The surface this antibody Fv covers on the bacterial regulatory protein RecX is largely helical, with exposed arginines lying among nonpolar side chains and loops running alongside.

Target sequence: MTDDQWYEEAREICLKRLDRRANTRGELADILDSKGVPEPVREAVLDRLTEVGLIDDADFANRWTASRHGMRGLSRRAVAAELSRKGVDSHVIEDATSQITDADELDAATELAITKLRAGRGIEEARLTRRVLGTLARKGYGPHIAWAAICAARDELGEEPPEAPTTGLFD

Starting Fv: VH: EVQLVQSGAEVKKPGASVKVSCKASGYTFDDYLIYWVRQAPGQGLEWIGEIAPEYGIANFNEKFKSRATLTVDTSTSTAYLELSSLRSEDTAVYYCARWDDDDYWGQGTLVTVSS VL: DIQMTQSPSSLSASVGDRVTITCKASQNFDNDLAWFQQKPGKAPKGLIYSATYLESGVPSRFSGSGSGTDFTLTISSLQPEDFATYYCQQYFVFLYTFGQGTKVEIK

Computed backbone of the complex, before any changes:
Amino acid sequence: MTDDQWYEEAREICLKRLDRRANTRGELADILDSKGVPEPVREAVLDRLTEVGLIDDADFANRWTASRHGMRGLSRRAVAAELSRKGVDSHVIEDATSQITDADELDAATELAITKLRAGRGIEEARLTRRVLGTLARKGYGPHIAWAAICAARDELGEEPPEAPTTGLFD
Amino acid sequence: EVQLVQSGAEVKKPGASVKVSCKASGYTFDDYLIYWVRQAPGQGLEWIGEIAPEYGIANFNEKFKSRATLTVDTSTSTAYLELSSLRSEDTAVYYCARWDDDDYWGQGTLVTVSS
Amino acid sequence: DIQMTQSPSSLSASVGDRVTITCKASQNFDNDLAWFQQKPGKAPKGLIYSATYLESGVPSRFSGSGSGTDFTLTISSLQPEDFATYYCQQYFVFLYTFGQGTKVEIK
């Protein structure tokens, strides 16, 4: 195929995808690469679609962040990892995910901890605590937020906080 | 049955890097943390770090944080430990493990660092 | 960091003996403590979690006790397969440290 024929095919592939839902530049690049579109043609098409506003990674990242953190309770790090796999530039990711504050993370992690503590009633307390911490780790929460969330969750449930060194170790 | 199969022994010079693989089978890879532990000859166990496979997010022992990298390839259910700027005291058997309700350990990978 | 110190570092015992191994933490933590058994050339095997609970398939002659800073592993009647090195491990909030090990040898 000529470069002009490749360009029109790549453009049609991208427009068909974008008609169904928003895509990142990186997602479309991967699709075009899988179809054998030459790199110079891929970049030319993607540059043009970005110029006309059909690709907007910043808008995508902001909406993705709001949805994944707000609806799925993912940590800032987990949302950033998802956006990175979608090929979003690190600067754009930082801008989008910086709107998740430590207080927002604590709130989200606390709600998840409450749910898991309630679901695990009947399990020995230290084992349940470890399971909940593991769940928070898998959602990308670091140890300080995870521990604070467990403590806040137990307080909300009217339970005694876990015995542990809480000052100096985590400060 | 759950299995963790590690790459073979490595011999490295000081200052080099090593990458140890850990291929998991018999379970849903993304659902469990992978732990990395090492043991120097005649010594005790030392935790290096852990990784959450779904997001590739790692937590580290501070001793290793500047030199260790943990990654995963979810398409092959394989975890990797890379340790850079190797020194003779990094000579050890390196283990991957999955530890939650039950313990599963890899067979260990001997890394020897000698000039 | 939480430092874990085991005692003794080694002991000699006969089949049928009661064996007690202690693990002392430098700071109080809950009961997020595990005990592991390791035989030469093998990966470690978990015995006890949460200080007192046996892992699946572990014989009842193994027991754990303690909380806070002082923990104990007891083997009530030592068997030939129990000659190994034993480690305690704290796993409080992603901070994993091991004791230096206790070698149990045949007398």

Binder residues carry a VH or VL label, while unlabelled residues belong to RecX. Numbering runs sequentially along each chain and follows no antibody scheme. However reasonable they look, all structures and binding effects here are computed, and none is measured. Each mutant is built on, and compared with, the current lead, which at first is the starting Fv.

The first edit, VL Y91S, removes a CDR-L3 ring that rests against R130. The result is a predicted gain, and this mutant becomes the current lead. Serine makes no lasting contact, but VL Q27 now meets P165 and hydrogen-bonds to the backbone of T166 and T167. The benefit is probably indirect, with less bulk letting the light-chain loops settle differently.

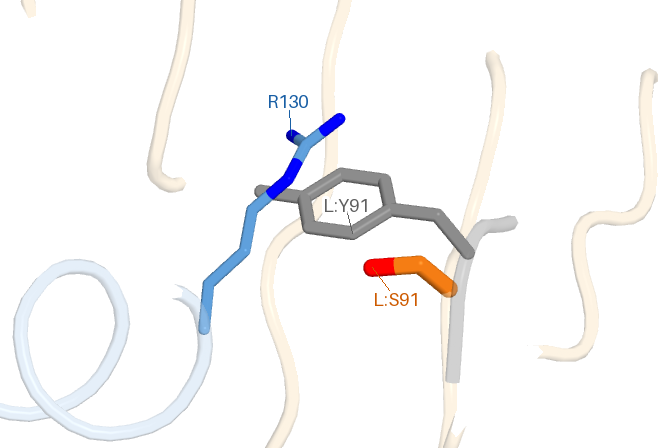
VL Y91S beside R130, with the old side chain in gray, the new one in orange and the target in blue. Dashes in these pictures mark polar contacts in a single prediction; the text follows the consensus of the predictions, so the two can differ.

VL Y49R replaces a framework tyrosine that lies against R127 and hydrogen-bonds to it. The edit is predicted to be neutral and is not kept. The arginine sits near the like-charged R130, VH D101 loses its backbone hydrogen bond with R127, and VL Y53 shifts from E124 to R127. That shift may offset the costs.

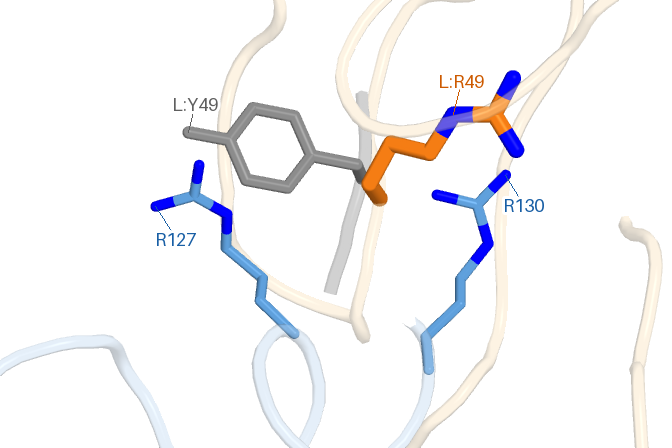
VL Y49R with R127 and R130.

VL F94E puts an acid where a CDR-L3 ring covers L133, A137, G142, P143 and A146. A large loss is predicted, and the Fv can no longer be placed reliably on RecX. A likely reason is that a carboxylate would shed water to enter this nonpolar patch and find no charged partner there.

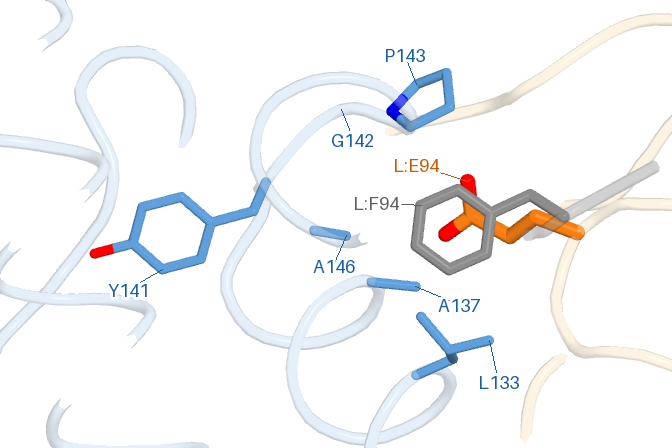
VL F94E, overlaid on the current lead's pose, with L133, A137, P143 and A146.

In VH Y32Q/Y55D, the first tyrosine only grazes R138, whereas the second, in CDR-H2, lies across L74, A78, E82 and R138. The pair is predicted to be strongly deleterious, leaving no trustworthy pose. Aspartate would give up the ring's broad contact and bring negative charge toward E82, though the glutamine may contribute too.

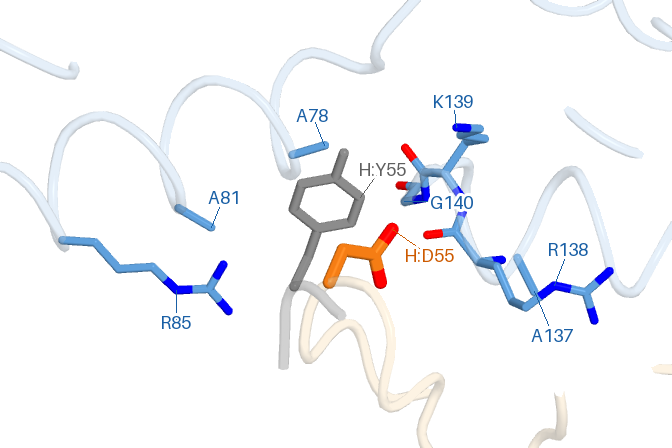
VH Y55D, placed on the current lead's pose, near A78, A81, R85 and R138.

The next mutant joins VH D30A to VL F29I/D32E/L95N. VH D30 hardly reaches R138, VL F29 rests on P165, VL D32 forms a salt bridge with R130, and VL L95 touches L169. The predicted loss is large, and the binding geometry is unresolved. Weaker nonpolar contacts or a salt bridge strained by the longer acid could each be responsible.

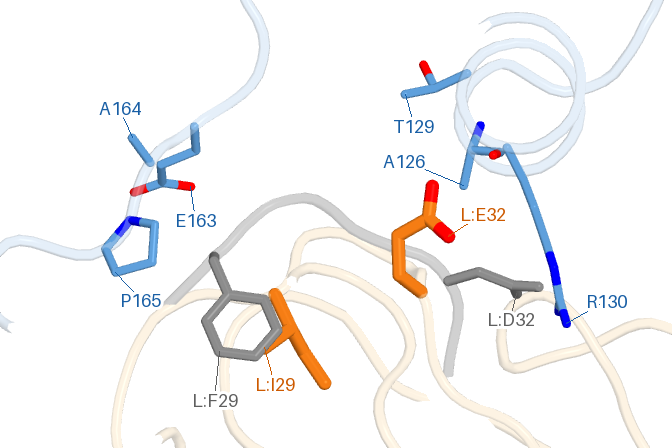
VL F29I/D32E, superimposed on the current lead's pose, with A126, R130 and P165.

VH Y55L/A58H/D101N comes with VL S50T. Besides the ring over L74 and A78, this alters VH A58, at the fringe of R77; VH D101, which has a salt bridge with R131 and a backbone hydrogen bond with R127; and VL S50, which hydrogen-bonds to E124. Together the edits are predicted to be highly deleterious. No dependable pose emerges, but removing both a ring and an arginine's acidic partner is a plausible cause.

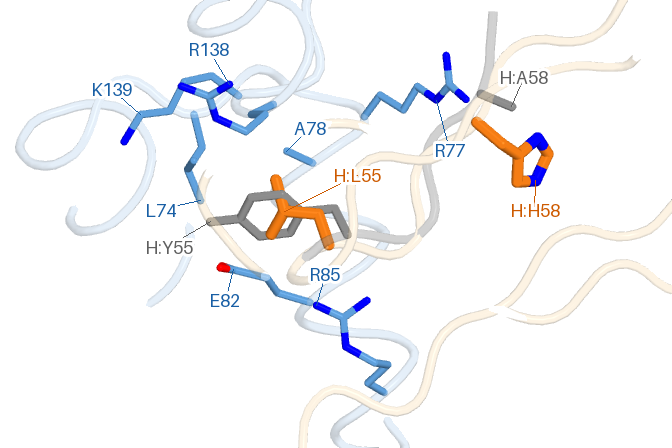
VH Y55L/A58H with L74, R77, A78, E82 and R138.

VH A52E/I57Y is combined with VL F29I/Q89E. In CDR-H2, VH A52 abuts R138 and VH I57 fits against R77, A78 and G140. VL F29 contacts P165, and VL Q89 just brushes R130. A large predicted loss follows, with the Fv's position uncertain. The bigger CDR-H2 side chains may crowd the target, outweighing any attraction between the new acids and nearby arginines.

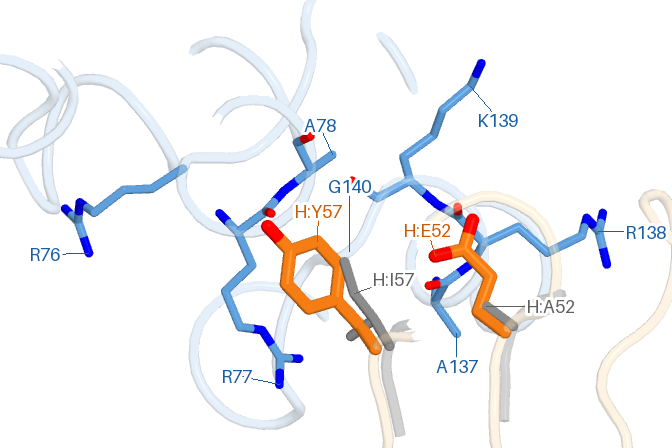
VH A52E/I57Y, overlaid on the current lead's pose, among R77, A78, R138 and G140.

VH I57A with VL V93L shortens the side chain against R77, A78 and G140 while lengthening one against L133, P143 and W147. This is predicted to be strongly deleterious, and no clear arrangement of the complex results. Both positions stay nonpolar, which suggests a problem of shape: a gap at one site, crowding at the other, or both.

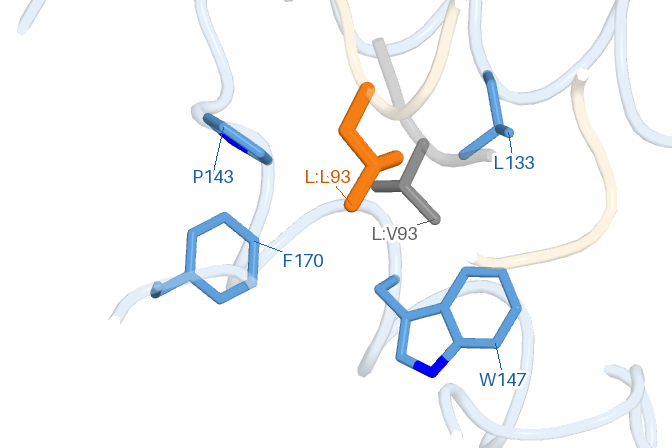
VL V93L with L133, P143, W147 and F170.

Another mutant pairs VH Y55E/D101E with VL N31T/F92I. The VH edits affect the ring beside E82 and the acid bridging to R131. VL N31 skims A126, while VL F92 contacts W147, P165, L169 and F170. The outcome is a large predicted loss without a reliable pose. As with aspartate, glutamate at VH 55 might repel E82, although neither acid is tested alone.

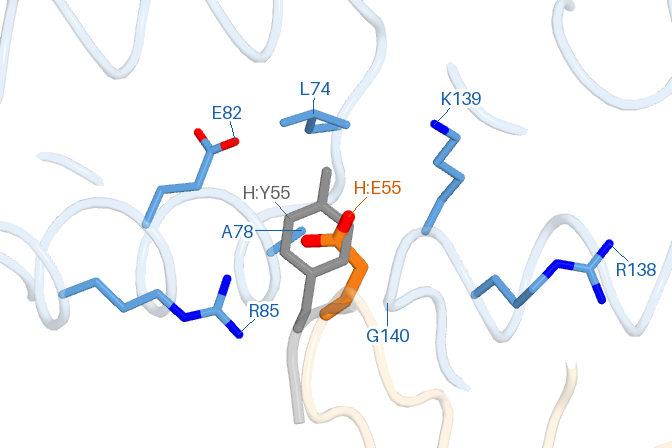
VH Y55E, placed on the current lead's pose, with L74, A78, E82 and R138.

VH W99Q with VL S91T changes a CDR-H3 tryptophan that scarcely meets R130 and a serine with no stable contact. The combination is predicted to be beneficial and becomes the current lead. Both new side chains lie against R130, VH D103 gains a salt bridge to it, and VH D101 settles against R127. VL Q27 and VL F92 give up some contacts with the target's C-terminal tail. A closer fit around R130 probably explains the gain, but neither edit can be credited alone.

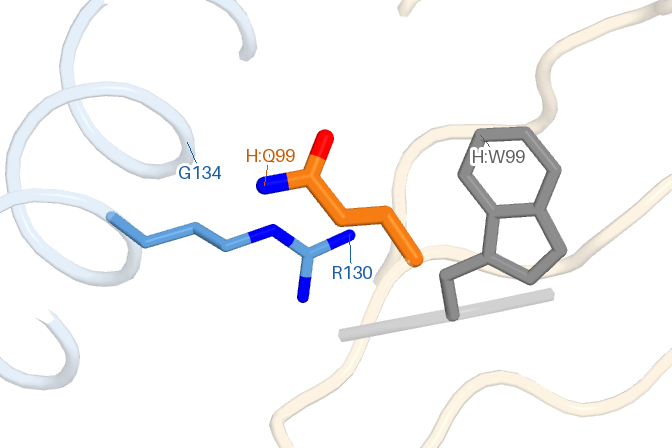
VH W99Q with R130 and G134.

VH D100G with VL V93S removes an acid whose residue makes a backbone hydrogen bond with R130, and a valine now only marginally touching L133. The pair brings a large predicted loss, and the pose becomes unreliable. Such modest contacts do not readily explain this, though glycine may loosen CDR-H3 and serine may suit the nonpolar surroundings poorly.

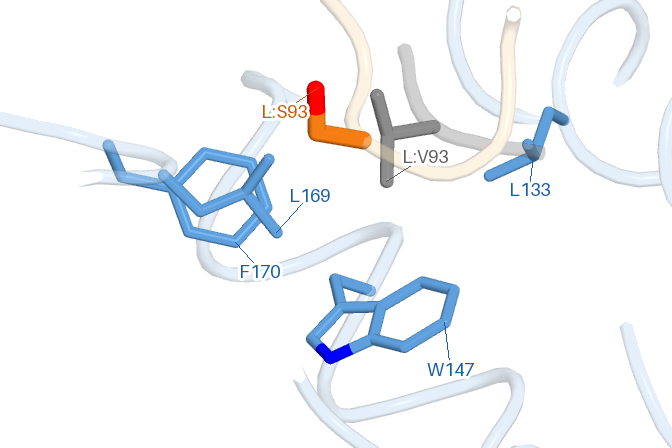
VL V93S, superimposed on the current lead's pose, near L133, W147, L169 and F170.

VL F94M/Y96E replaces the ring on L133, A137, P143 and A146, along with a tyrosine at the edge of R130. The mutant is predicted to be highly deleterious. Methionine reaches A137, G142 and P143 but misses L133 and A146, and the glutamate forms no salt bridge with R130. VH Q99 also slips off R130, and VH D101 loses its backbone hydrogen bond with R127. Taken with VL F94E, this suggests that the patch prefers a ring.

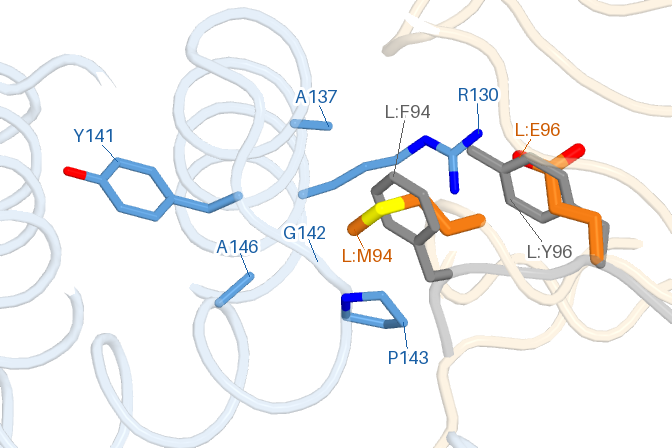
VL F94M/Y96E with R130, A137, P143 and A146, the current lead overlaid on the mutant's pose.

VH Y55F removes only the hydroxyl from a residue that contacts L74, A78, E82 and R138 and now has a backbone hydrogen bond with R85. The predicted loss is large. The ring keeps its neighbours, but the R85 bond disappears, as do the contact of VH Q99 with R130 and a salt bridge from VL E55 to R127. In this setting, the hydroxyl may help position the wider interface.

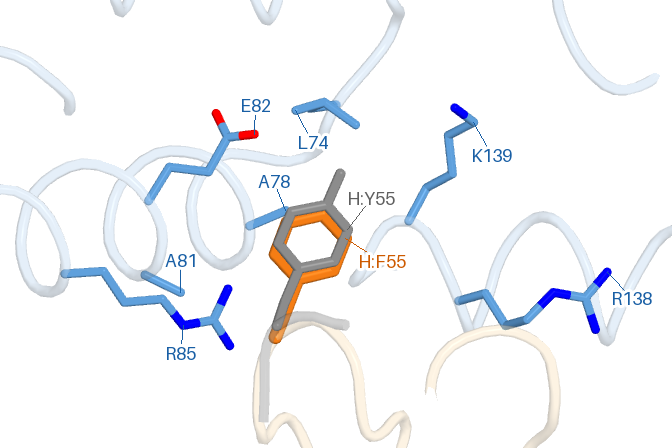
VH Y55F with L74, A78, E82, R85 and R138.

The same VH Y55F edit next appears with VL D30I/D32G/F92T. VL D30 sits near the like-charged E163, VL D32 lightly touches A126, and VL F92 leans on W147. This mutant yields a predicted gain and becomes the current lead. VL I30 nestles among E125, T129, W147 and P162, while the glycine and threonine make only glancing contacts. VL V93 reaches W147, VH N59 meets P143, and VH F55 stays on L74, A78 and E82. VH Q99 now holds R130 through a backbone hydrogen bond, though the salt bridges of VH D103 and VL E55 are gone. Since VH Y55F alone is predicted to be deleterious, the VL edits together appear to compensate, perhaps by exchanging charge repulsion for nonpolar contact.

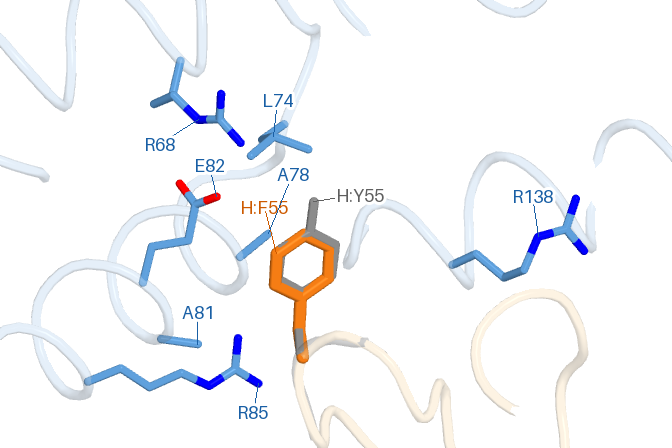
VH Y55F in the combined mutant, with R68, L74, A78, E82 and R138.

VH A52W/F55L accompanies VL Y49S/S50R. VH A52 touches R138, VH F55 covers L74, A78 and E82, VL Y49 rests on R127, and VL S50 hydrogen-bonds to E124. The set is predicted to be strongly deleterious. The modelled Fv moves to another surface, with the new VH side chains around W64, VL R50 bridging to E12 and D19, and VL S49 making no lasting contact. Tryptophan may be too bulky for the original site, and new contacts elsewhere need not make up for leaving it.

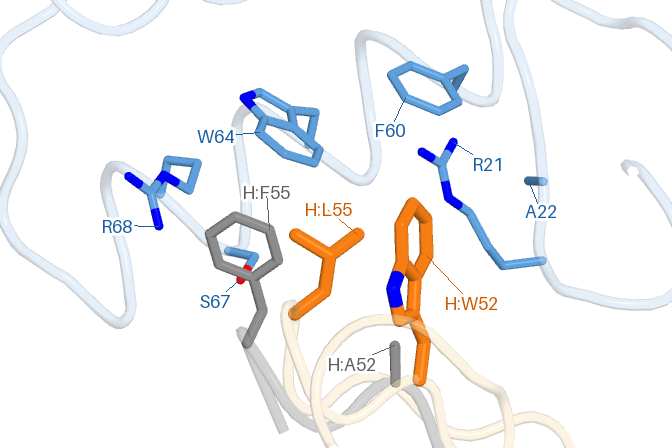
VH A52W/F55L with R21, F60, W64 and S67, the current lead overlaid on the mutant's pose.

VL Y49W enlarges the framework ring lying on R127. Predicted binding is essentially unchanged, so tyrosine stays. Tryptophan keeps the R127 contact, and VH Y35 gains a hydrogen bond to R130. With arginine also neutral here, the position seems to tolerate quite different large side chains.

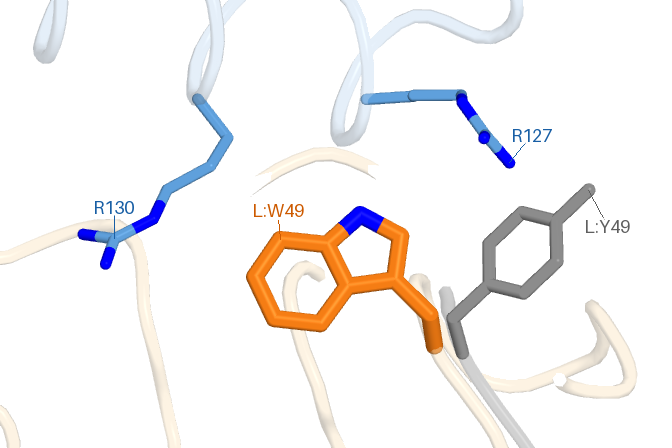
VL Y49W with R127 and R130.

The best design overall carries VH Y55F/W99Q and VL D30I/D32G/Y91T/F92T, a large predicted gain over the starting Fv, with a confidently modelled interface.

Final Fv: VH: EVQLVQSGAEVKKPGASVKVSCKASGYTFDDYLIYWVRQAPGQGLEWIGEIAPEFGIANFNEKFKSRATLTVDTSTSTAYLELSSLRSEDTAVYYCARQDDDDYWGQGTLVTVSS VL: DIQMTQSPSSLSASVGDRVTITCKASQNFINGLAWFQQKPGKAPKGLIYSATYLESGVPSRFSGSGSGTDFTLTISSLQPEDFATYYCQQTTVFLYTFGQGTKVEIK

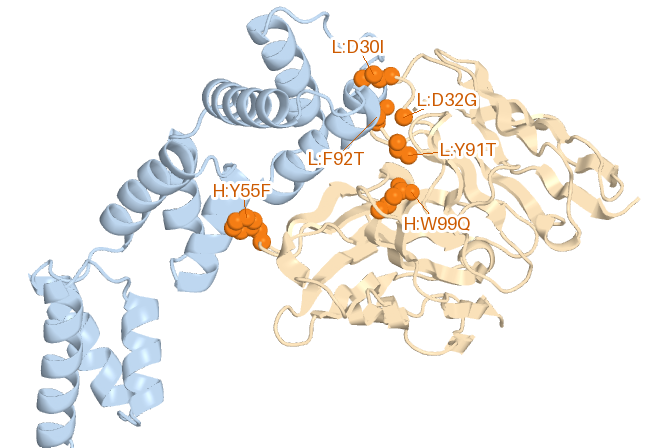
The whole final complex, with RecX in pale blue, the Fv in pale orange and side chains that differ from the start as orange spheres.

On this face of RecX, the predictions favor acidic and moderately sized polar residues around the arginines: VH D101 pairs with R127 and R131, while VH Q99 and VL T91 meet R130 in place of bulky rings. On either side, they favor well-fitted nonpolar groups. These are a ring at VH 55 over L74 and A78, isoleucine at VH 57, phenylalanine at VL 94 by P143, and VL V93 and VL I30 against W147. Phenylalanine at VH 55 is favored only in company with VL D30I/D32G/F92T, and without those edits tyrosine does better. VL 49 allows some variety.

The predictions argue against an acid at VL 94. Less directly, because those edits come in groups, they also argue against acids or leucine at VH 55, bulk at VH 52, and changes to VH D100 or VH D101. Even on so arginine-rich a surface, negative charge seems useful only where it meets a partner and leaves the nonpolar contacts intact.